# Side-chain swaps in a minibinder against a Micromonospora Roadblock/LAMTOR2 protein

The starting design was a 64-residue, three-helix minibinder modelled against a Roadblock/LAMTOR2 domain-containing protein from Micromonospora. All structures and binding outcomes here were computed, not measured.

Target: MDVDTMVGTELLRLRRRRPEVAGAVLAGTDGLVIGSDLPGTEATHLAALAAAGFGVASRVATTVRRGAFQEALVRTAGGTVVTYPAGRDALLTLIADTTDDLEGLHAEARKVAHRAGSALDARPRAATPDAHAPLAHRPARTTLPRRTTHHTWSRPPIR

Starting design: SASVLLRVLLETVRNILERNNGSEKSKEPGRIILKAIFDIYEEYGGDEEVKRIYEELYRIVYSN

Predicted complex (target, then binder):
């Protein structure tokens, strides 16, 4: 009944039913990993990038007015990466080694995403109006001078 | 220029941080996405507003 155990079970079931699945990550739309069968660093990066991709894809869906986001697919030379909605606030992303028989893969993945997402949606959430407390720490944009001669462009660290 | 795309990505980072009250755990996905934003800006360009928002979020996700 534990959500972590249920997610692990669902990911294992997915791999057993679809051997072409090389790995999967279930993550919040906030990019935080909920469960995965990928190495930790790979899961973390895929989860964050899936959240960003979902943000763009959702805007595309809204812009074209053809209904809600259903899936986003990236075809690579060696396979396919697909992201599916999993309840209100989560995403299931999988890596498949093939592009064949995608209809069957989609069907199984949607079942897994639905079961995991339903379990996640049933949990109490900690998201509260107090989330705006960090916004209260910037009482107004008080400072940002009109800069043009000082080129602040902070390069992210490479890790 | 890629300003529209970059704004959507910056909004995603901001939403992640706000949903998690700026918690330390939410900073890692923010950092990963900001790195992608930086790379896109370097290659395709963007406006000054994108740079301003990027620097604001950078300070949040790379601070203690």
């Amino acid at each position: 009944m534990d959500v972590d155990t249920m997610v692990g079970t669902e990911l294992l079931r997915l791999r057993r039913r679809r051997p072409e699945v090389a790995g999967a990550v279930l993550a919040g739309t906030d990019g935080l990993v909920i469960g995965s069968d990928l190495p930790g660093t790979e899961a973390t990066h895929l989860a964050a990038l899936a959240a960003a991709g979902f943000g763009v894809a959702s805007r595309v869906a809204t812009t074209v007015r053809r209904g809600a986001f259903q899936e986003a697919l990236v075809r690579t030379a060696g396979g396919t990466v697909v992201t599916y909605p999993a309840g209100r606030d989560a995403l299931l992303t999988l890596i498949a080694d093939t592009t064949d028989d995608l209809e069957g893969l989609h069907a199984e993945a949607r079942k897994v995403a639905h079961r995991a997402g339903s379990a996640l949606d049933a949990r109490p959430r900690a998201a509260t109006p107090d989330a705006h407390a960090p916004l209260a720490h910037r009482p107004a944009r008080t400072t940002l001078p009109r800069r043009t001669t000082h080129h602040t462009w902070s390069r992210p660290p490479i890790r | 220029s890629a300003s529209v795309l970059l704004r959507v990505l910056l909004e995603t980072v901001r939403n992640i941080l706000e949903r998690n009250n700026g918690s330390e755990k939410s900073k890692e996905p923010g950092r990963i996405i900001l790195k992608a934003i930086f790379d896109i800006y370097e290659e395709y360009g963007g406006d000054e507003e994108v740079k301003r928002i990027y620097e604001e979020l950078y300070r949040i996700v790379y601070s203690n």

Binder helix 1 ran from target V56 to the target loop around D30. Helix 2 lay against the target helix bearing T44, A48 and A52, while aromatic residues of helices 2 and 3 met the target's tail at W153–P157. Every swap below was made in the binder, starting from the best design so far.

## 1. K35Q+E42S+R52A+Y62W

This mutant was predicted to be neutral and was not kept. Binder Q35 and W62 preserved their predecessors' packing on the target's tail prolines. S42 traded a hydrogen bond to target W153 for packing, and A52 let go of target L144. Small gains and losses may have cancelled.

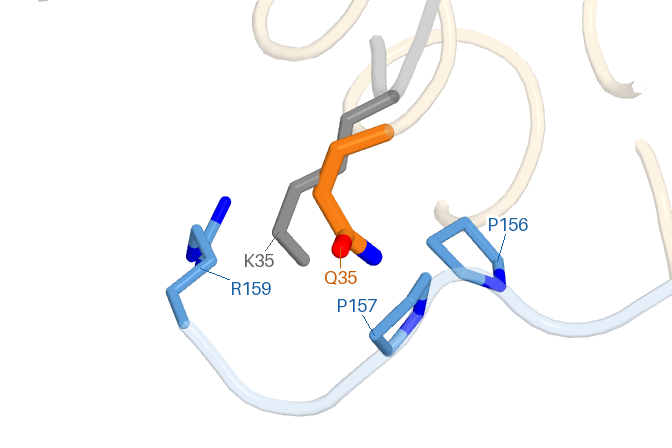
Binder swap K35Q near target P156, P157 and R159, with the old side chain gray, the new one orange and target residues blue. In every panel, a dashed line is a polar contact in that particular model; the text counts only contacts that most of the models share.

## 2. P29V

P29V was predicted to be beneficial and became the best design so far. In helix 2, valine still packed on target G31 and A48, though no longer on L32. No added contact explained the gain; valine may fit these small residues better, or its backbone NH, which proline lacks, may steady the helix.

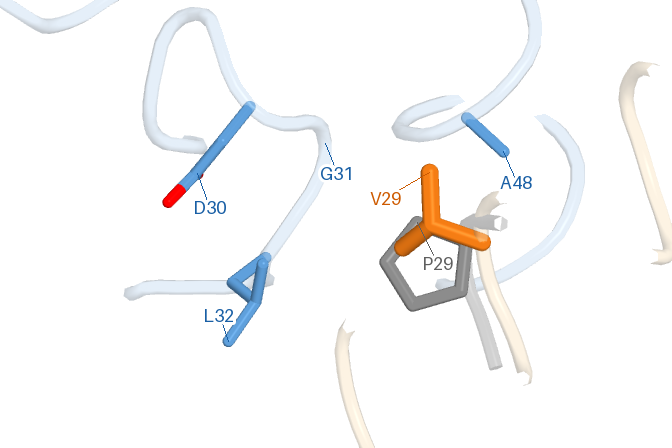
Binder swap P29V with target D30, G31, L32 and A48.

## 3. I16E+I33D+Y58L+N64P

These swaps were predicted to be strongly deleterious, leaving no reliable binding arrangement. Binder I16 had rested on target D30, which could repel glutamate, and I33 on target A48 and A52, a poor setting for aspartate. L58 lacked the hydroxyl that could bond to the target R155 backbone. Their individual shares were unresolved.

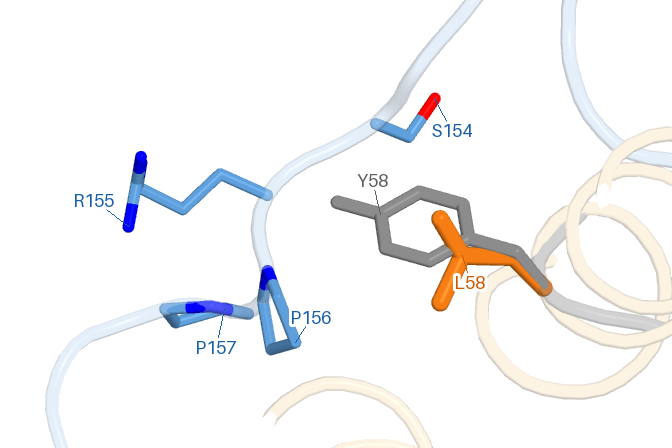
Binder swap Y58L, laid onto the earlier design's pose, with target S154–P157.

## 4. L9E+R19K+N21K

Predicted to be beneficial, this mutant was carried forward. Binder E9 packed on target A52 and V56, as leucine had. K19 only grazed target T29 and D30, losing arginine's hydrogen bond to T29, and loop residue K21 gave up contact with target D130. These contacts did not account for the improvement.

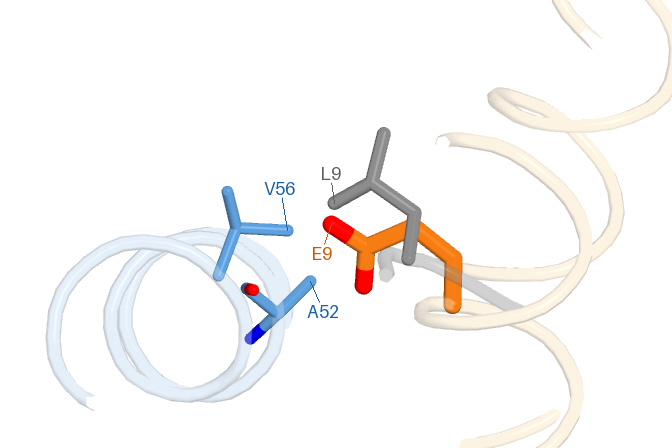
Binder swap L9E with target A52 and V56.

## 5. I16V+E55S+Y58I+R59T

The combination was predicted to be deleterious. Binder V16 still reached target D30, but in helix 3, S55 lost glutamate's hydrogen bonds to target S154 and I58 lost the bond to the R155 backbone. The binder shifted and its F38 left target W153 and R155, suggesting that the shorter side chains could not hold the tail.

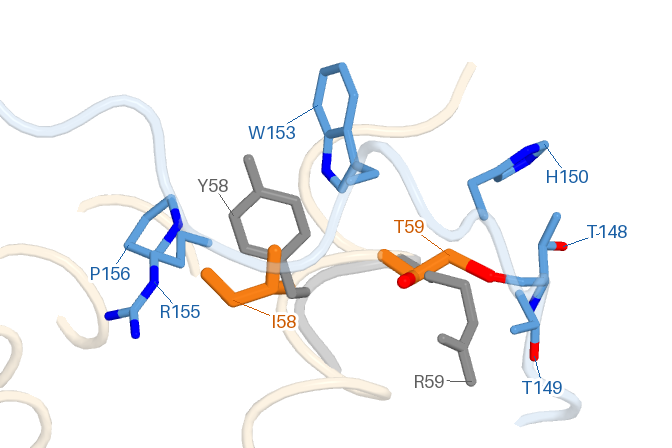
Binder swaps Y58I and R59T, with the old binder laid onto the new pose, near target T149, W153, R155 and P156.

## 6. V8I+I32T+E48L+Y58R

A strongly deleterious effect was predicted, with the binder docked differently. Binder I8 added packing on target R59, but the smaller, more polar T32 no longer reached target T44. L48 lost a salt bridge to target R146, and R58 made no lasting contact. Any of these losses could have contributed.

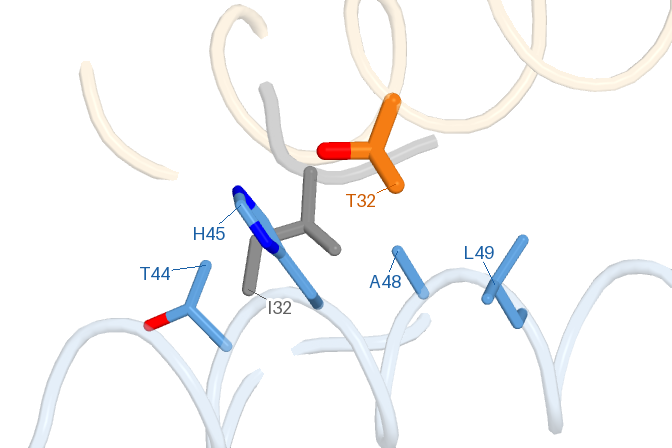
Binder swap I32T with target T44, H45, A48 and L49.

## 7. L5V

L5V was predicted to be neutral and was not adopted. The shorter side chain, early in helix 1, only brushed target V56, while binder F38 and E55 gained tail contacts. Close packing at position 5 appeared dispensable here.

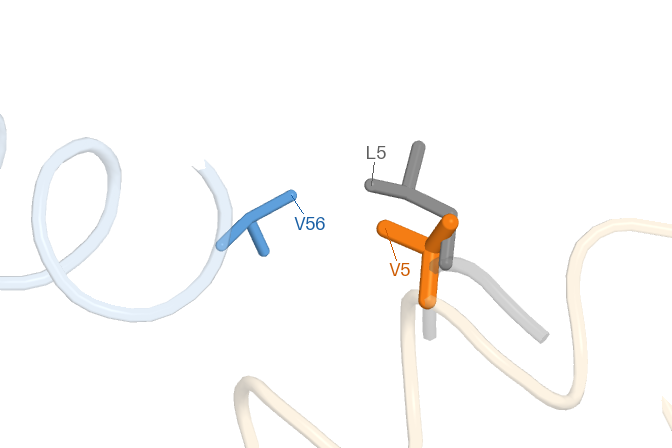
Binder swap L5V with target V56.

## 8. E9L

Restoring leucine was predicted to be deleterious. It packed on target A52 and V56 just as glutamate had, yet the binder moved, and its Y54 and E55 lost hydrogen bonds to the target S154 backbone. This lone reversion supported a role for E9 in mutant 4's gain, although local packing did not reveal why.

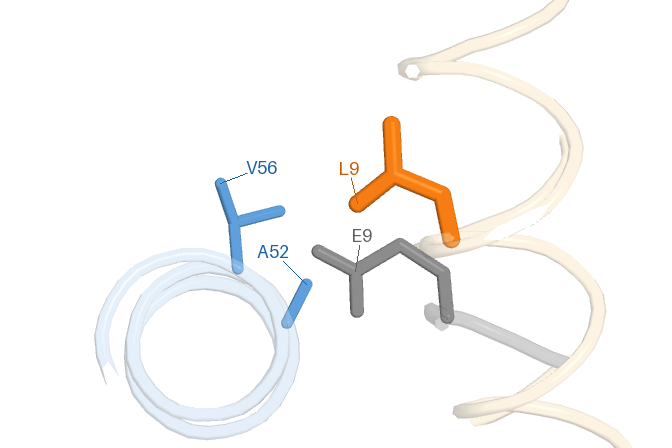
Binder swap E9L with target A52 and V56.

## 9. E9P+E18D+K19M+E42Q

Together these were predicted to be deleterious, and the binder's position shifted. Its P9 kept target V56 but lost A52, and may have distorted helix 1. D18 no longer reached target L135, M19 offered no charge to target D30, and Q42 dropped the hydrogen bond to target W153.

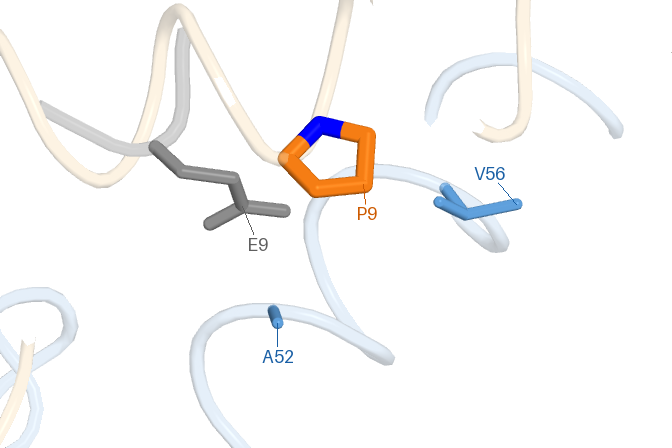
Binder swap E9P with target A52 and V56.

## 10. N20H+Y58F

The pair was predicted to be deleterious, despite broader packing. Binder H20 kept the hydrogen bond to target D30 and also lay against D30 and L32. F58 spread over target S154–P156 but lost the bond to the R155 backbone. The missing hydroxyl was a plausible cause, though histidine could not be excluded.

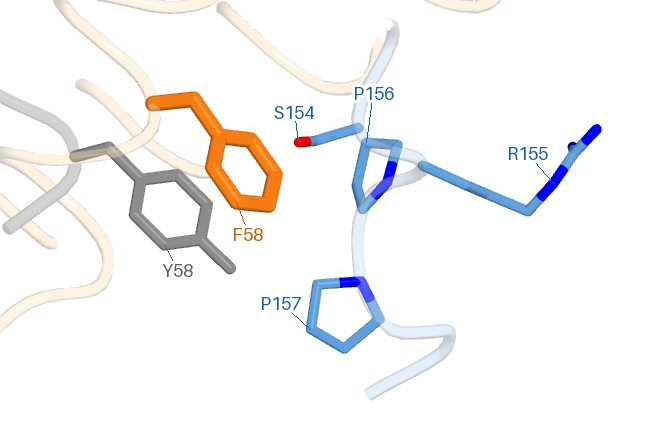
Binder swap Y58F with target S154–P157.

## 11. N15R+G22L

This pair was predicted to be beneficial and became the best design so far. Neither binder position, in helix 1 and the following loop, contacted the target consistently before or after. The effect was probably indirect, perhaps through the binder's local shape; its nearby K19 now formed a salt bridge with target D30.

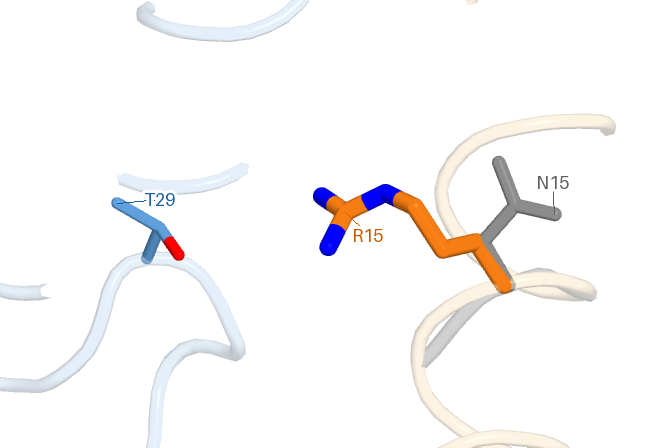
Binder swap N15R with target T29.

## 12. K19N+V29A+K51Q

The prediction was strongly deleterious, and no dependable complex emerged. Binder N19 lacked the charge for the salt bridge to target D30, A29 offered less bulk against target G31 and A48, and Q51 shortened a side chain that had lain on target W153. No single swap could be blamed.

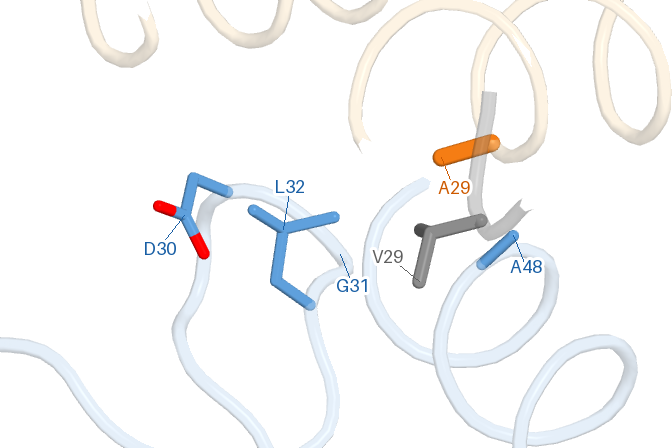
Binder swap V29A with target D30, G31, L32 and A48.

## 13. L5Y+K21G+R52E+I53E

These swaps were predicted to be beneficial and were retained. Binder Y5 kept the packing on target V56, E52 skimmed target T149, and G21 and E53 made no persistent contact. Binder E55 gained packing on target T152. Added negative charge on helix 3 may have suited the arginine-rich tail, but no swap was isolated.

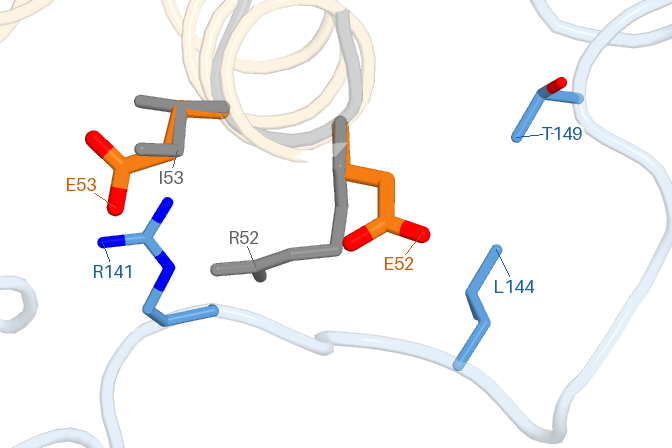
Binder swaps R52E and I53E with target R141, L144 and T149.

## 14. Y54R

On its own, Y54R was predicted to be strongly deleterious. In helix 3, tyrosine had packed on target W153 and hydrogen-bonded to the S154 backbone; arginine did neither. The binder shifted, its F38 losing target W153 and its K35 losing target P156. The tyrosine thus appeared to anchor the tail.

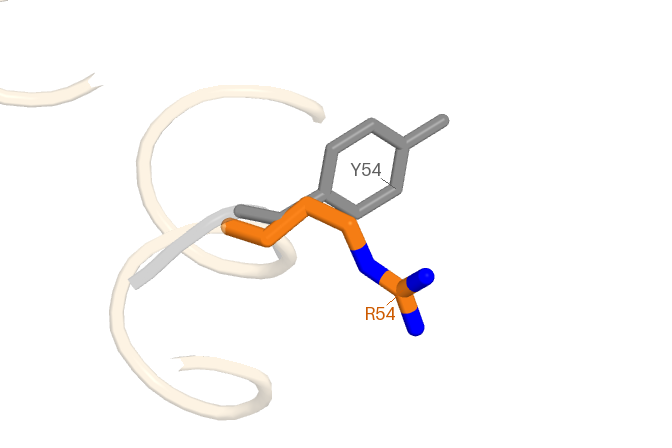
Binder swap Y54R, with the old binder laid onto the new pose and no target residue drawn.

## 15. L17F+K19R+A36L

This mutant was predicted to be strongly deleterious. Binder R19 kept the positive charge but lost the salt bridge to target D30. The bulkier F17 and L36 only grazed target P139 and A52, respectively, while binder E9 lost target V56 and binder I33 lost target A48. Crowding may have loosened the fit.

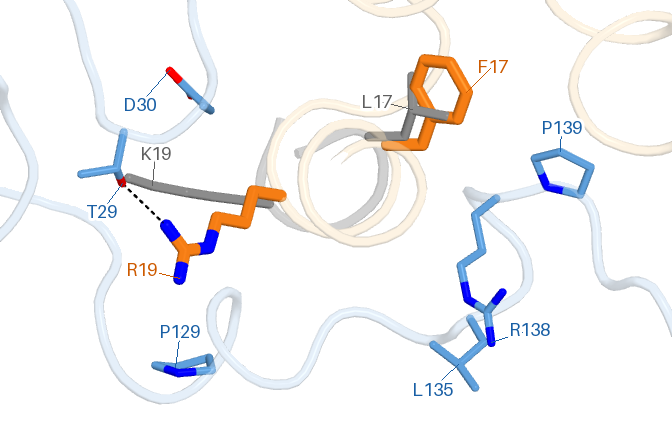
Binder swaps K19R and L17F with target T29, D30, R138 and P139.

## 16. K25R+F38I+Y58P

The three swaps were predicted to be strongly deleterious. Binder R25 added a hydrogen bond to the target V33 backbone, but I38 and P58 merely brushed target W153, where the aromatic rings had covered much of the tail. The binder shifted. Losing the rings, and placing proline within helix 3, probably outweighed the new bond.

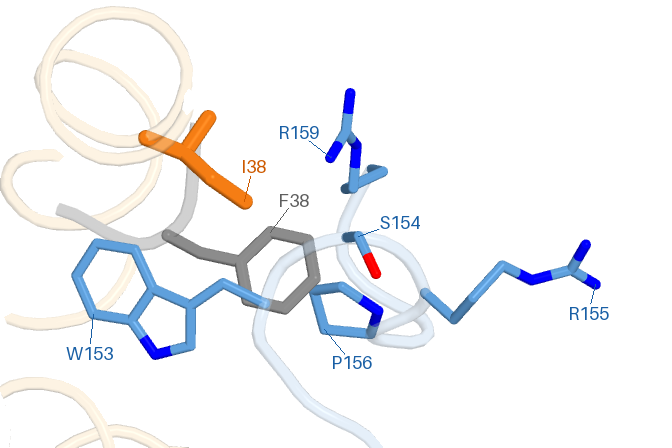
Binder swap F38I with target W153–P156 and R159.

## The final design and what the target favored

Mutant 13 was the overall best, predicted to bind far better than the start through a confidently modelled interface. It carried L5Y+L9E+N15R+R19K+N21G+G22L+P29V+R52E+I53E.

Final design: SASVYLRVELETVRRILEKNGLSEKSKEVGRIILKAIFDIYEEYGGDEEVKEEYEELYRIVYSN

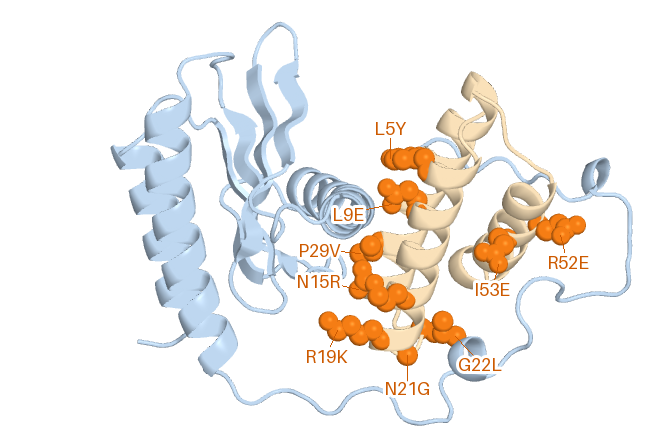
The final complex, with the target pale blue, the binder pale orange and side chains differing from the start as orange spheres.

On the target's helical face, the predictions favored valine over proline at binder position 29 and glutamate over leucine at 9, with nonpolar I32 and I33 retained around target A48. Binder position 5 tolerated different sizes. At target D30, the favored arrangement combined packing by binder I16, a salt bridge from K19 and a hydrogen bond from N20.

Along the target's tail, the predictions favored aromatic rings and hydrogen bonds to the backbone, supplied by binder F38, Y54, E55 and Y58. Evidence was most direct for Y54; every mutant replacing Y58 also fared worse, though always alongside other swaps. The predictions argued against removing these rings or their hydroxyls and, more tentatively, against acids at binder positions 16 and 33, extra bulk at 17 and 36, and proline within the helices.